The target is a DUF5675 domain-containing protein from unclassified Caudoviricetes, possibly a single domain of it.

Target sequence: MSSNPIVYLDRYPSTDQGTLGRLTLPNGVELATIELPDRDNKPRVSRILAGRYRCTKWSSKKFGNVWILHDTKGRSYILIHKGNVAGDTALGFKTHSAGCILVGLKAGLIWGQLAVTNSGSALRKCHEALDEYDEFYIQIEDF

Starting binder sequence: NVAEMFREFVRDLQQILRDGGRRYERKKARLEKVEDLSPEEQRRLQRALGSWERFVAEAKALQAQ

The predicted pose of the binder on its target:
């Protein structure tokens, strides 16, 4: 009997250009992530609180087939999806995230900004590892 | 200009490395006191340290470009 797998997100220290991290999938594949900086869980400007969250498949026209995190205190529609940057817009940085976790193959530089690269390829690797599960957990750890 | 943007990127990356390095040393010290940790806490620390070590290797490669 298979149990729901745990995906691990190990965050590195927050910066104004975002929070880089490492995502470990159930099949052992490791990806890079970027989330918004730590701004005390404020909607649309902050990464979400560390912790363990239940994830299920979620789909929309804008994002396609992705995953939603449940029970995100004070936050809604926190997804795992494609995107490259997650900087503080009040300081002039660009963002593709309002709190979501953006996946890529590696950390890098895009538009002179901290970023993750090859986000489409990374999302495909997420599908390969996660599509067989109706439900999984993500364990988010602050470093 | 492009050269300045890259130098700012490297500076930001080095700041991450310094801050993370201090956190790494604290976590490493906690792991050396294993008798104060549950098996789950030990595994979480070990994986956090390993993830950081791999990031450092990647970050050094990025700075060398």
């Amino acid at each position: 009997m298979s149990s729901n797998p745990i995906v691990y997100l190990d965050r590195y220290p927050s910066t104004d250009q975002g929070t880089l991290g490492r995502l470990t999938l159930p099949n052992g594949v490791e990806l890079a992530t970027i989330e918004l900086p730590d701004r005390d869980n404020k909607p649309r400007v902050s990464r979400i609180l560390a912790g363990r969250y239940r994830c299920t498949k979620w789909s929309s026209k804008k994002f396609g087939n992705v995953w939603i995190l449940h029970d995100t205190k004070g936050r809604s529609y926190i997804l795992i999806h494609k995107g490259n940057v997650a900087g503080d817009t009040a300081l002039g940085f660009k963002t593709h995230s309002a709190g979501c976790i953006l996946v890529g193959l590696k950390a890098g530089l895009i538009w002179g900004q901290l970023a993750v690269t090859n986000s489409g390829s990374a999302l495909r690797k997420c599908h390969e590892a996660l599509d067989e599960y109706d439900e999984f957990y993500i364990q988010i750890e602050d470093f | 200009n492009v050269a300045e943007m890259f130098r700012e990127f490297v500076r930001d990356l080095q700041q991450i490395l310094r801050d993370g390095g201090r956190r790494y040393e604290r976590k490493k010290a906690r792991l050396e006191k294993v008798e104060d940790l549950s098996p789950e806490e030990q595994r979480r620390l070990q994986r956090a340290l390993g993830s950081w070590e791999r990031f450092v290797a990647e970050a050094k490669a990025l700075q060398a470009q």

All structures and effects described here come from computational prediction, and none has been confirmed by experiment.

The first candidate, Arg44Ala in the binder's second helix, is predicted to bind more weakly than the starting design. Arg44 forms a salt bridge with the target's Glu141, whereas alanine makes no steady contact. Losing that charge pair probably contributes, although contacts also shift elsewhere. Arginine stays.

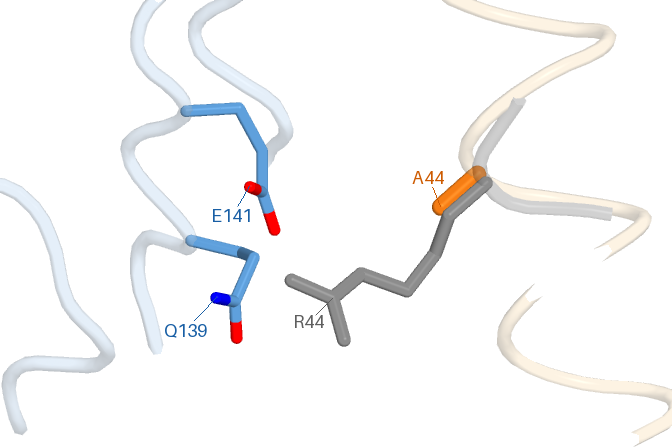
Arg44Ala near target Gln139 and Glu141, with the old side chain gray, the new one orange and target residues blue. These views use one predicted model apiece and draw its polar contacts as dashes; only those that persist from model to model count as bonds in the text.

Trp52Tyr, in the same helix, leaves predicted binding about the same. Both side chains rest against the target's Tyr12 and Phe143, suggesting that a smaller aromatic ring serves this patch equally well. Tryptophan is retained.

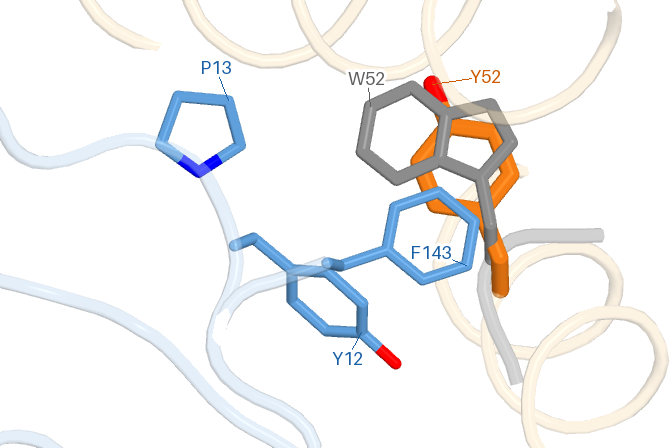
Trp52Tyr beside target Tyr12, Pro13 and Phe143.

In the first helix, Gly20Ser makes little difference to predicted binding. Glycine only grazes the target's Pro13 and Phe143, and serine meets them more fully. The added contact brings no evident benefit, so the starting design stands.

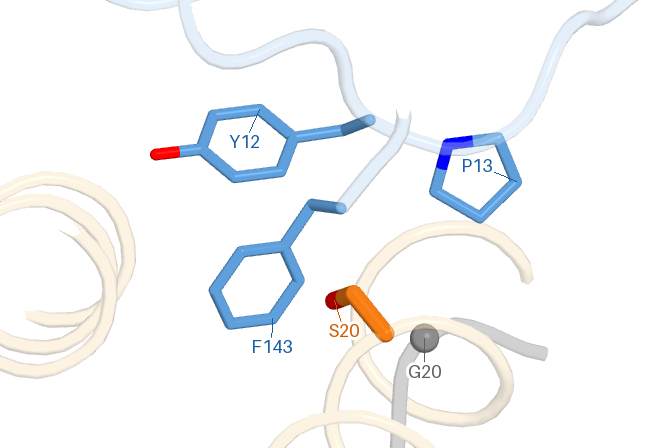
Gly20Ser near target Tyr12, Pro13 and Phe143.

Arg47Leu, in the second helix, is predicted to boost binding. Arg47 lies against the target's Tyr8 and forms a salt bridge with Asp10, while leucine contacts Thr24 instead. The binder's Arg44 now takes up both Tyr8 and Asp10, so the two arginines may have been competing for one site. This candidate becomes the best design so far.

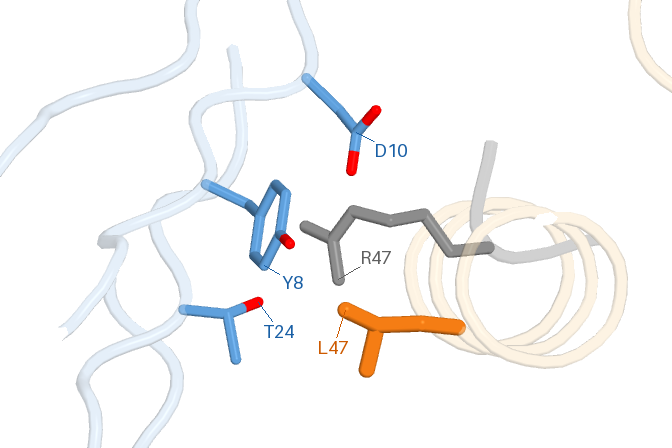
Arg47Leu with target Tyr8, Asp10 and Thr24.

Adding Ser51Glu to that design is predicted to diminish binding sharply. Ser51, on the second helix, sits against the target's Arg22 and hydrogen-bonds to Glu30. With glutamate, no reliable complex emerges. A longer side chain may not fit here, and its negative charge would lie near the target's Glu30 and Asp10. The mutation is discarded.

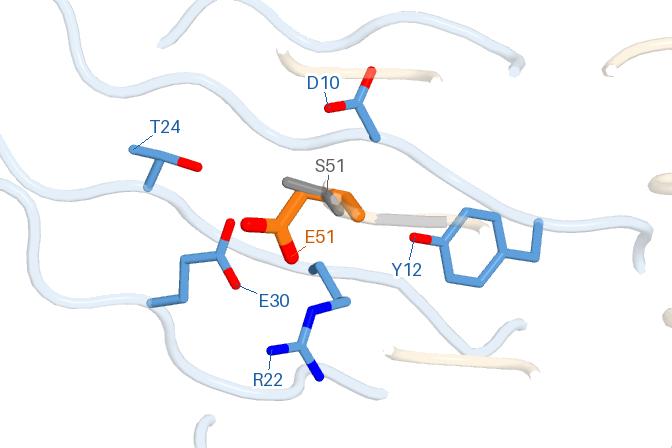
Ser51Glu overlaid on the earlier design's pose, with target Asp10, Arg22 and Glu30.

One helical turn along, the Phe55Met candidate is predicted to bind much more weakly than the best design so far. Phe55 nestles against the target's Tyr12 and Leu20, but the methionine variant cannot be placed with confidence. Methionine is also hydrophobic, so the ring's flat, rigid shape may be what matters. Phenylalanine stays.

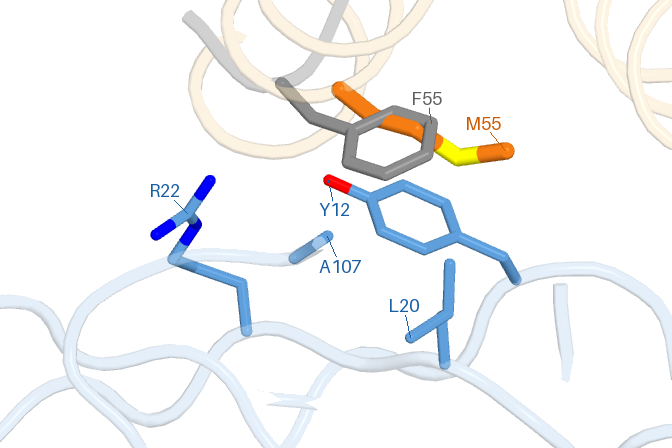
Phe55Met near target Tyr12, Leu20, Arg22 and Ala107.

Phe55Gln is predicted to diminish binding greatly as well, and its binding arrangement is similarly uncertain. Glutamine offers a polar amide where the ring covered the target's Tyr12 and Leu20. Together, the two replacements suggest that this site needs a broad aromatic surface, and neither is adopted.

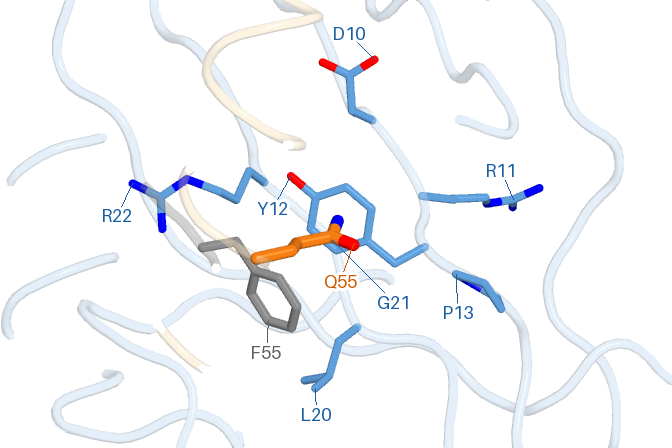
Phe55Gln superimposed on the earlier design's pose, with target Tyr12, Leu20 and Arg22.

With Phe9Gln, in the first helix, predicted binding holds roughly steady. Phenylalanine contacts the target's Leu109 and Leu114, while glutamine keeps Leu109 and reaches Gly112. The exchange so costly at position 55 is tolerated here, showing that similar hydrophobic contacts can differ in importance. The design keeps Phe9.

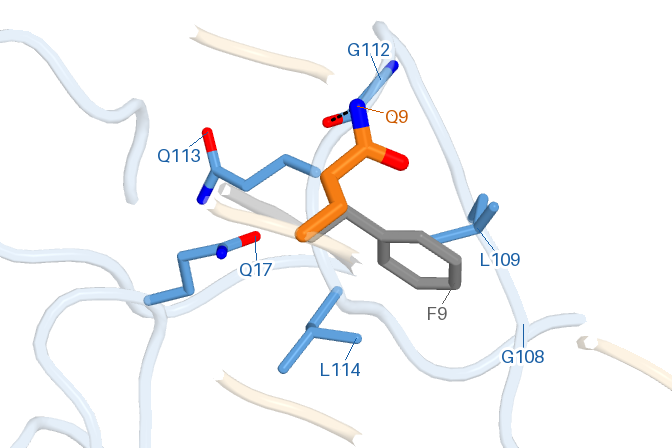
Phe9Gln beside target Leu109, Gly112 and Leu114.

The Asp12Thr candidate, also altered in the first helix, is predicted to bind more tightly. Aspartate touches the target's Thr15 and hydrogen-bonds to Gln17. Threonine preserves both interactions and fits more closely against Gln17, while the binder's Glu8 and Ile16 gain contacts with target Phe93 and Leu114, respectively. A neutral, branched side chain may seat the helix better, particularly with the target's Asp16 nearby. The mutation joins Arg47Leu in the best design so far.

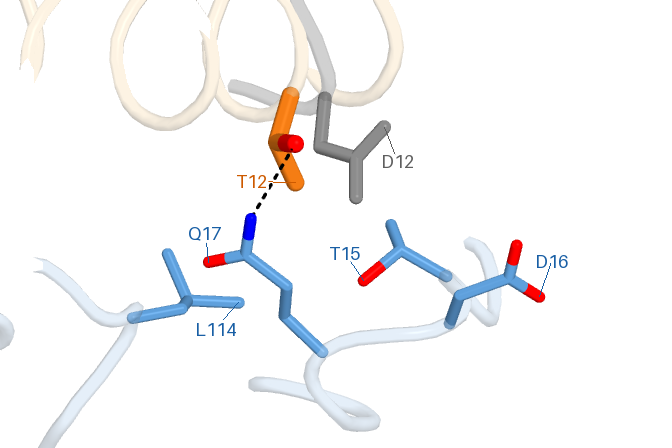
Asp12Thr with target Thr15, Asp16, Gln17 and Leu114.

Arg54Lys, in the second helix, has no clear effect on predicted binding. Lysine maintains arginine's salt bridge with the target's Glu30, so either positive group seems adequate. Arginine remains in place.

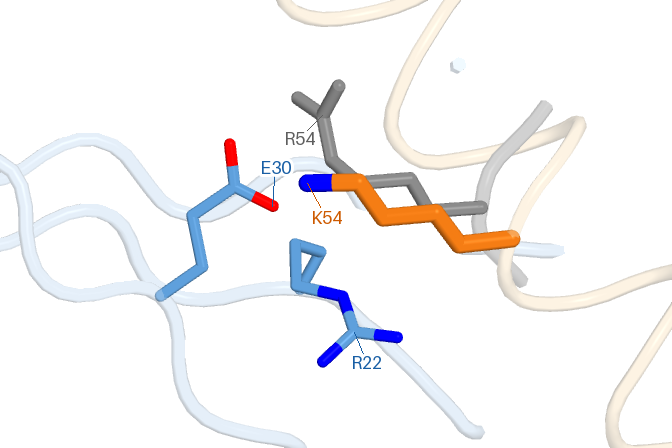
Arg54Lys near target Arg22 and Glu30.

Predicted binding is essentially unchanged by Met5Glu, near the start of the first helix. Methionine leans on the target's Gly112, whereas glutamate only brushes Trp111 and Gly112. The methionine contact apparently contributes little, and the mutation is not kept.

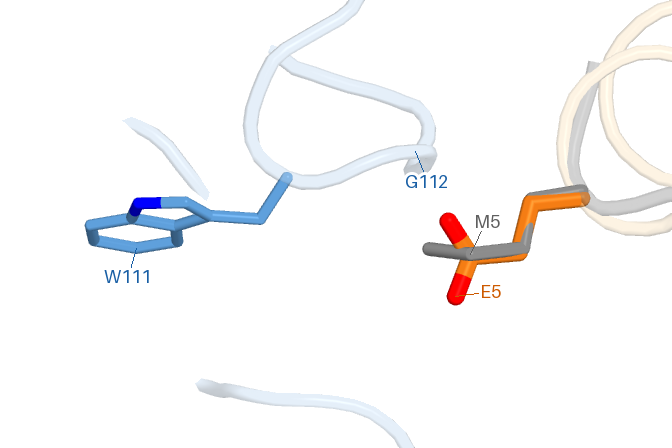
Met5Glu beside target Trp111 and Gly112.

The Glu8Gly candidate is predicted to bind about as well as the best design so far. Removing this first-helix side chain gives up the contact with the target's Phe93 and leaves only a faint touch on Gln17. The Phe93 contact is therefore unlikely to explain the gain from Asp12Thr. Glu8 stays.

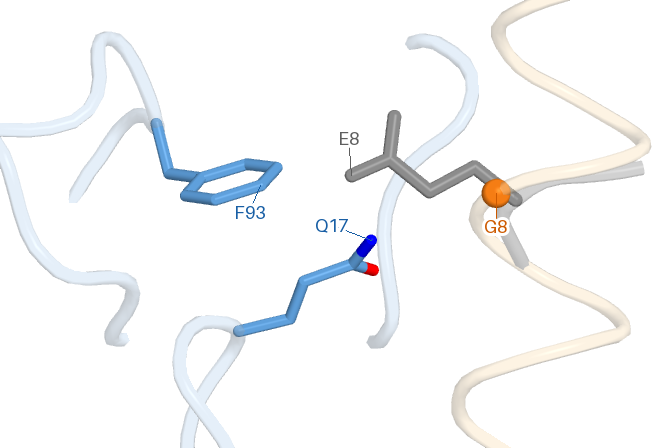
Glu8Gly near target Gln17 and Phe93.

Near the end of the second helix, Leu62Trp is predicted to diminish binding substantially. Both side chains contact the target's Ala107 and Gly108, although the binder's Leu13 loses its contact with target Leu114. These contacts do not account for so large an effect, but the bulky indole may crowd the site. Leucine is retained.

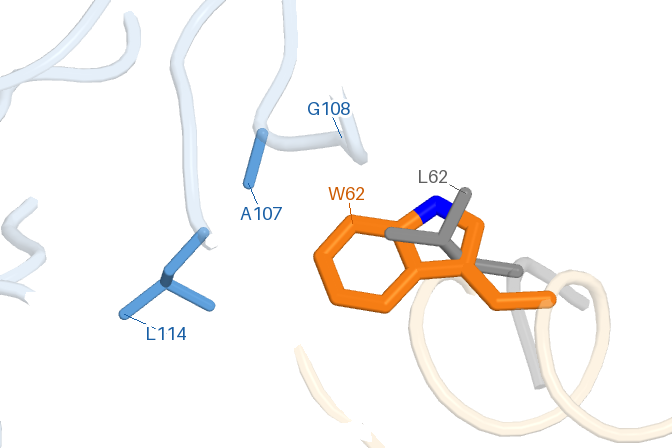
Leu62Trp with target Ala107, Gly108 and Leu114.

Ser51Ala produces no appreciable change in predicted binding. Alanine still lies against the target's Arg22 but cannot hydrogen-bond to Glu30. That bond seems dispensable, which points to small size as serine's more useful property. The best design so far is unchanged.

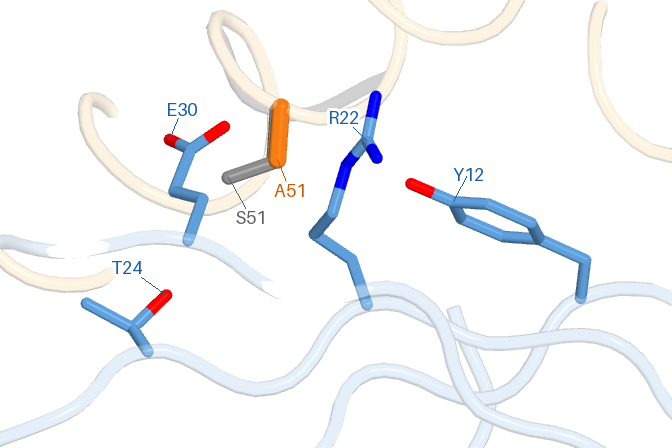
Ser51Ala near target Tyr12, Arg22, Thr24 and Glu30.

In the first helix, Phe6Arg leaves predicted binding at much the same level. Phenylalanine rests on the target's Leu109, which arginine scarcely reaches. Binder Leu13 again loses target Leu114, here without a penalty, so that loss is a poor explanation for the Leu62Trp result. Phe6 stays.

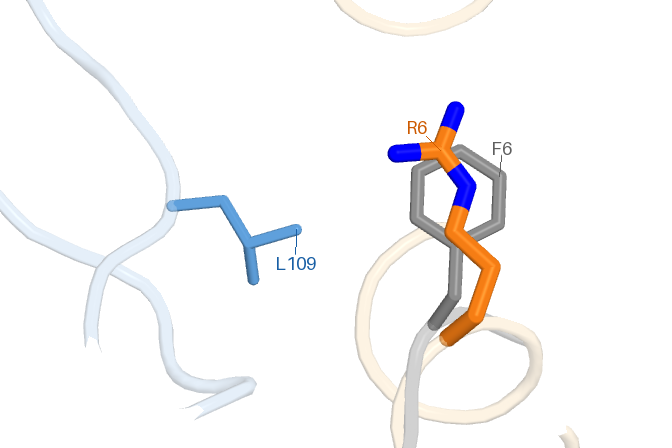
Phe6Arg beside target Leu109.

The Ser51Arg candidate is predicted to bind more weakly. Arginine keeps the contact with the target's Arg22 and trades the hydrogen bond to Glu30 for a salt bridge with Asp10. Meanwhile, the binder's Leu13 and Ile16 both lose target Leu114. Since alanine is tolerated and long side chains of either charge are not, limited space is the likeliest explanation. Serine is kept.

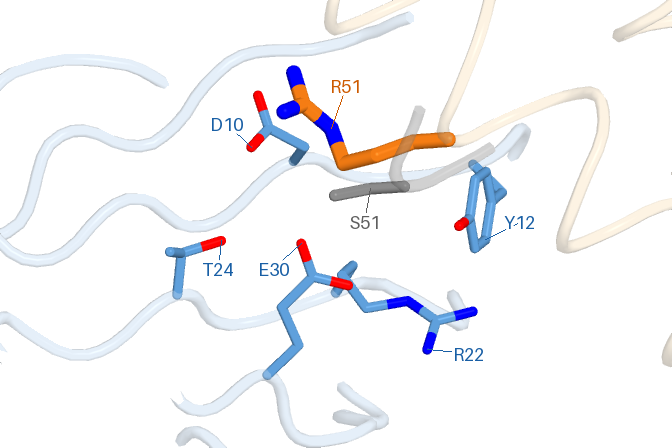
Ser51Arg with target Asp10, Arg22 and Glu30.

The best design overall carries Arg47Leu and Asp12Thr. It is predicted to bind much more tightly than the starting design, through a confidently modelled interface.

Final binder sequence: NVAEMFREFVRTLQQILRDGGRRYERKKARLEKVEDLSPEEQRRLQLALGSWERFVAEAKALQAQ

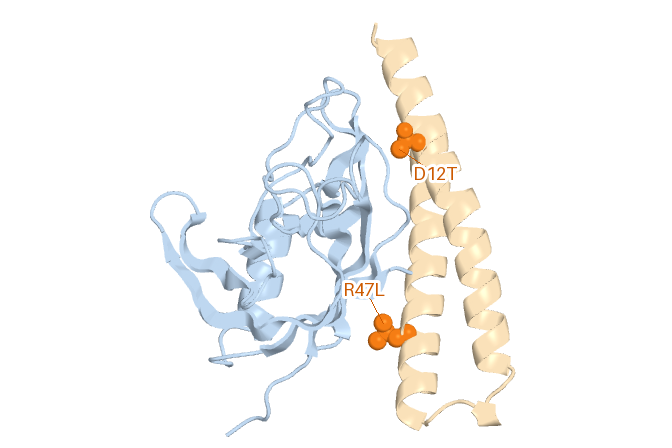
The final complex, with the target pale blue, the binder pale orange and the side chains at binder positions 12 and 47 as orange spheres.

For this target, the predictions favor a second helix with phenylalanine at position 55 against target Tyr12 and Leu20, a small residue at 51 beside Arg22, and leucine rather than tryptophan at 62 against Ala107 and Gly108. They favor arginine at 44, paired with target Asp10 and Glu141, and leucine over a second arginine at 47. Leu47 has no steady target contact in the final model, so its value may lie in leaving room for Arg44. Position 52 accepts tryptophan or tyrosine, and 54 accepts arginine or lysine.

On the first helix, the predictions favor threonine over aspartate at position 12, against target Thr15 and Gln17, while positions 5, 6, 8, 9 and 20 each tolerate the replacement tried. The changes to avoid are removing the ring at 55, placing long charged side chains at 51, adding tryptophan's bulk at 62 and stripping away the arginine at 44.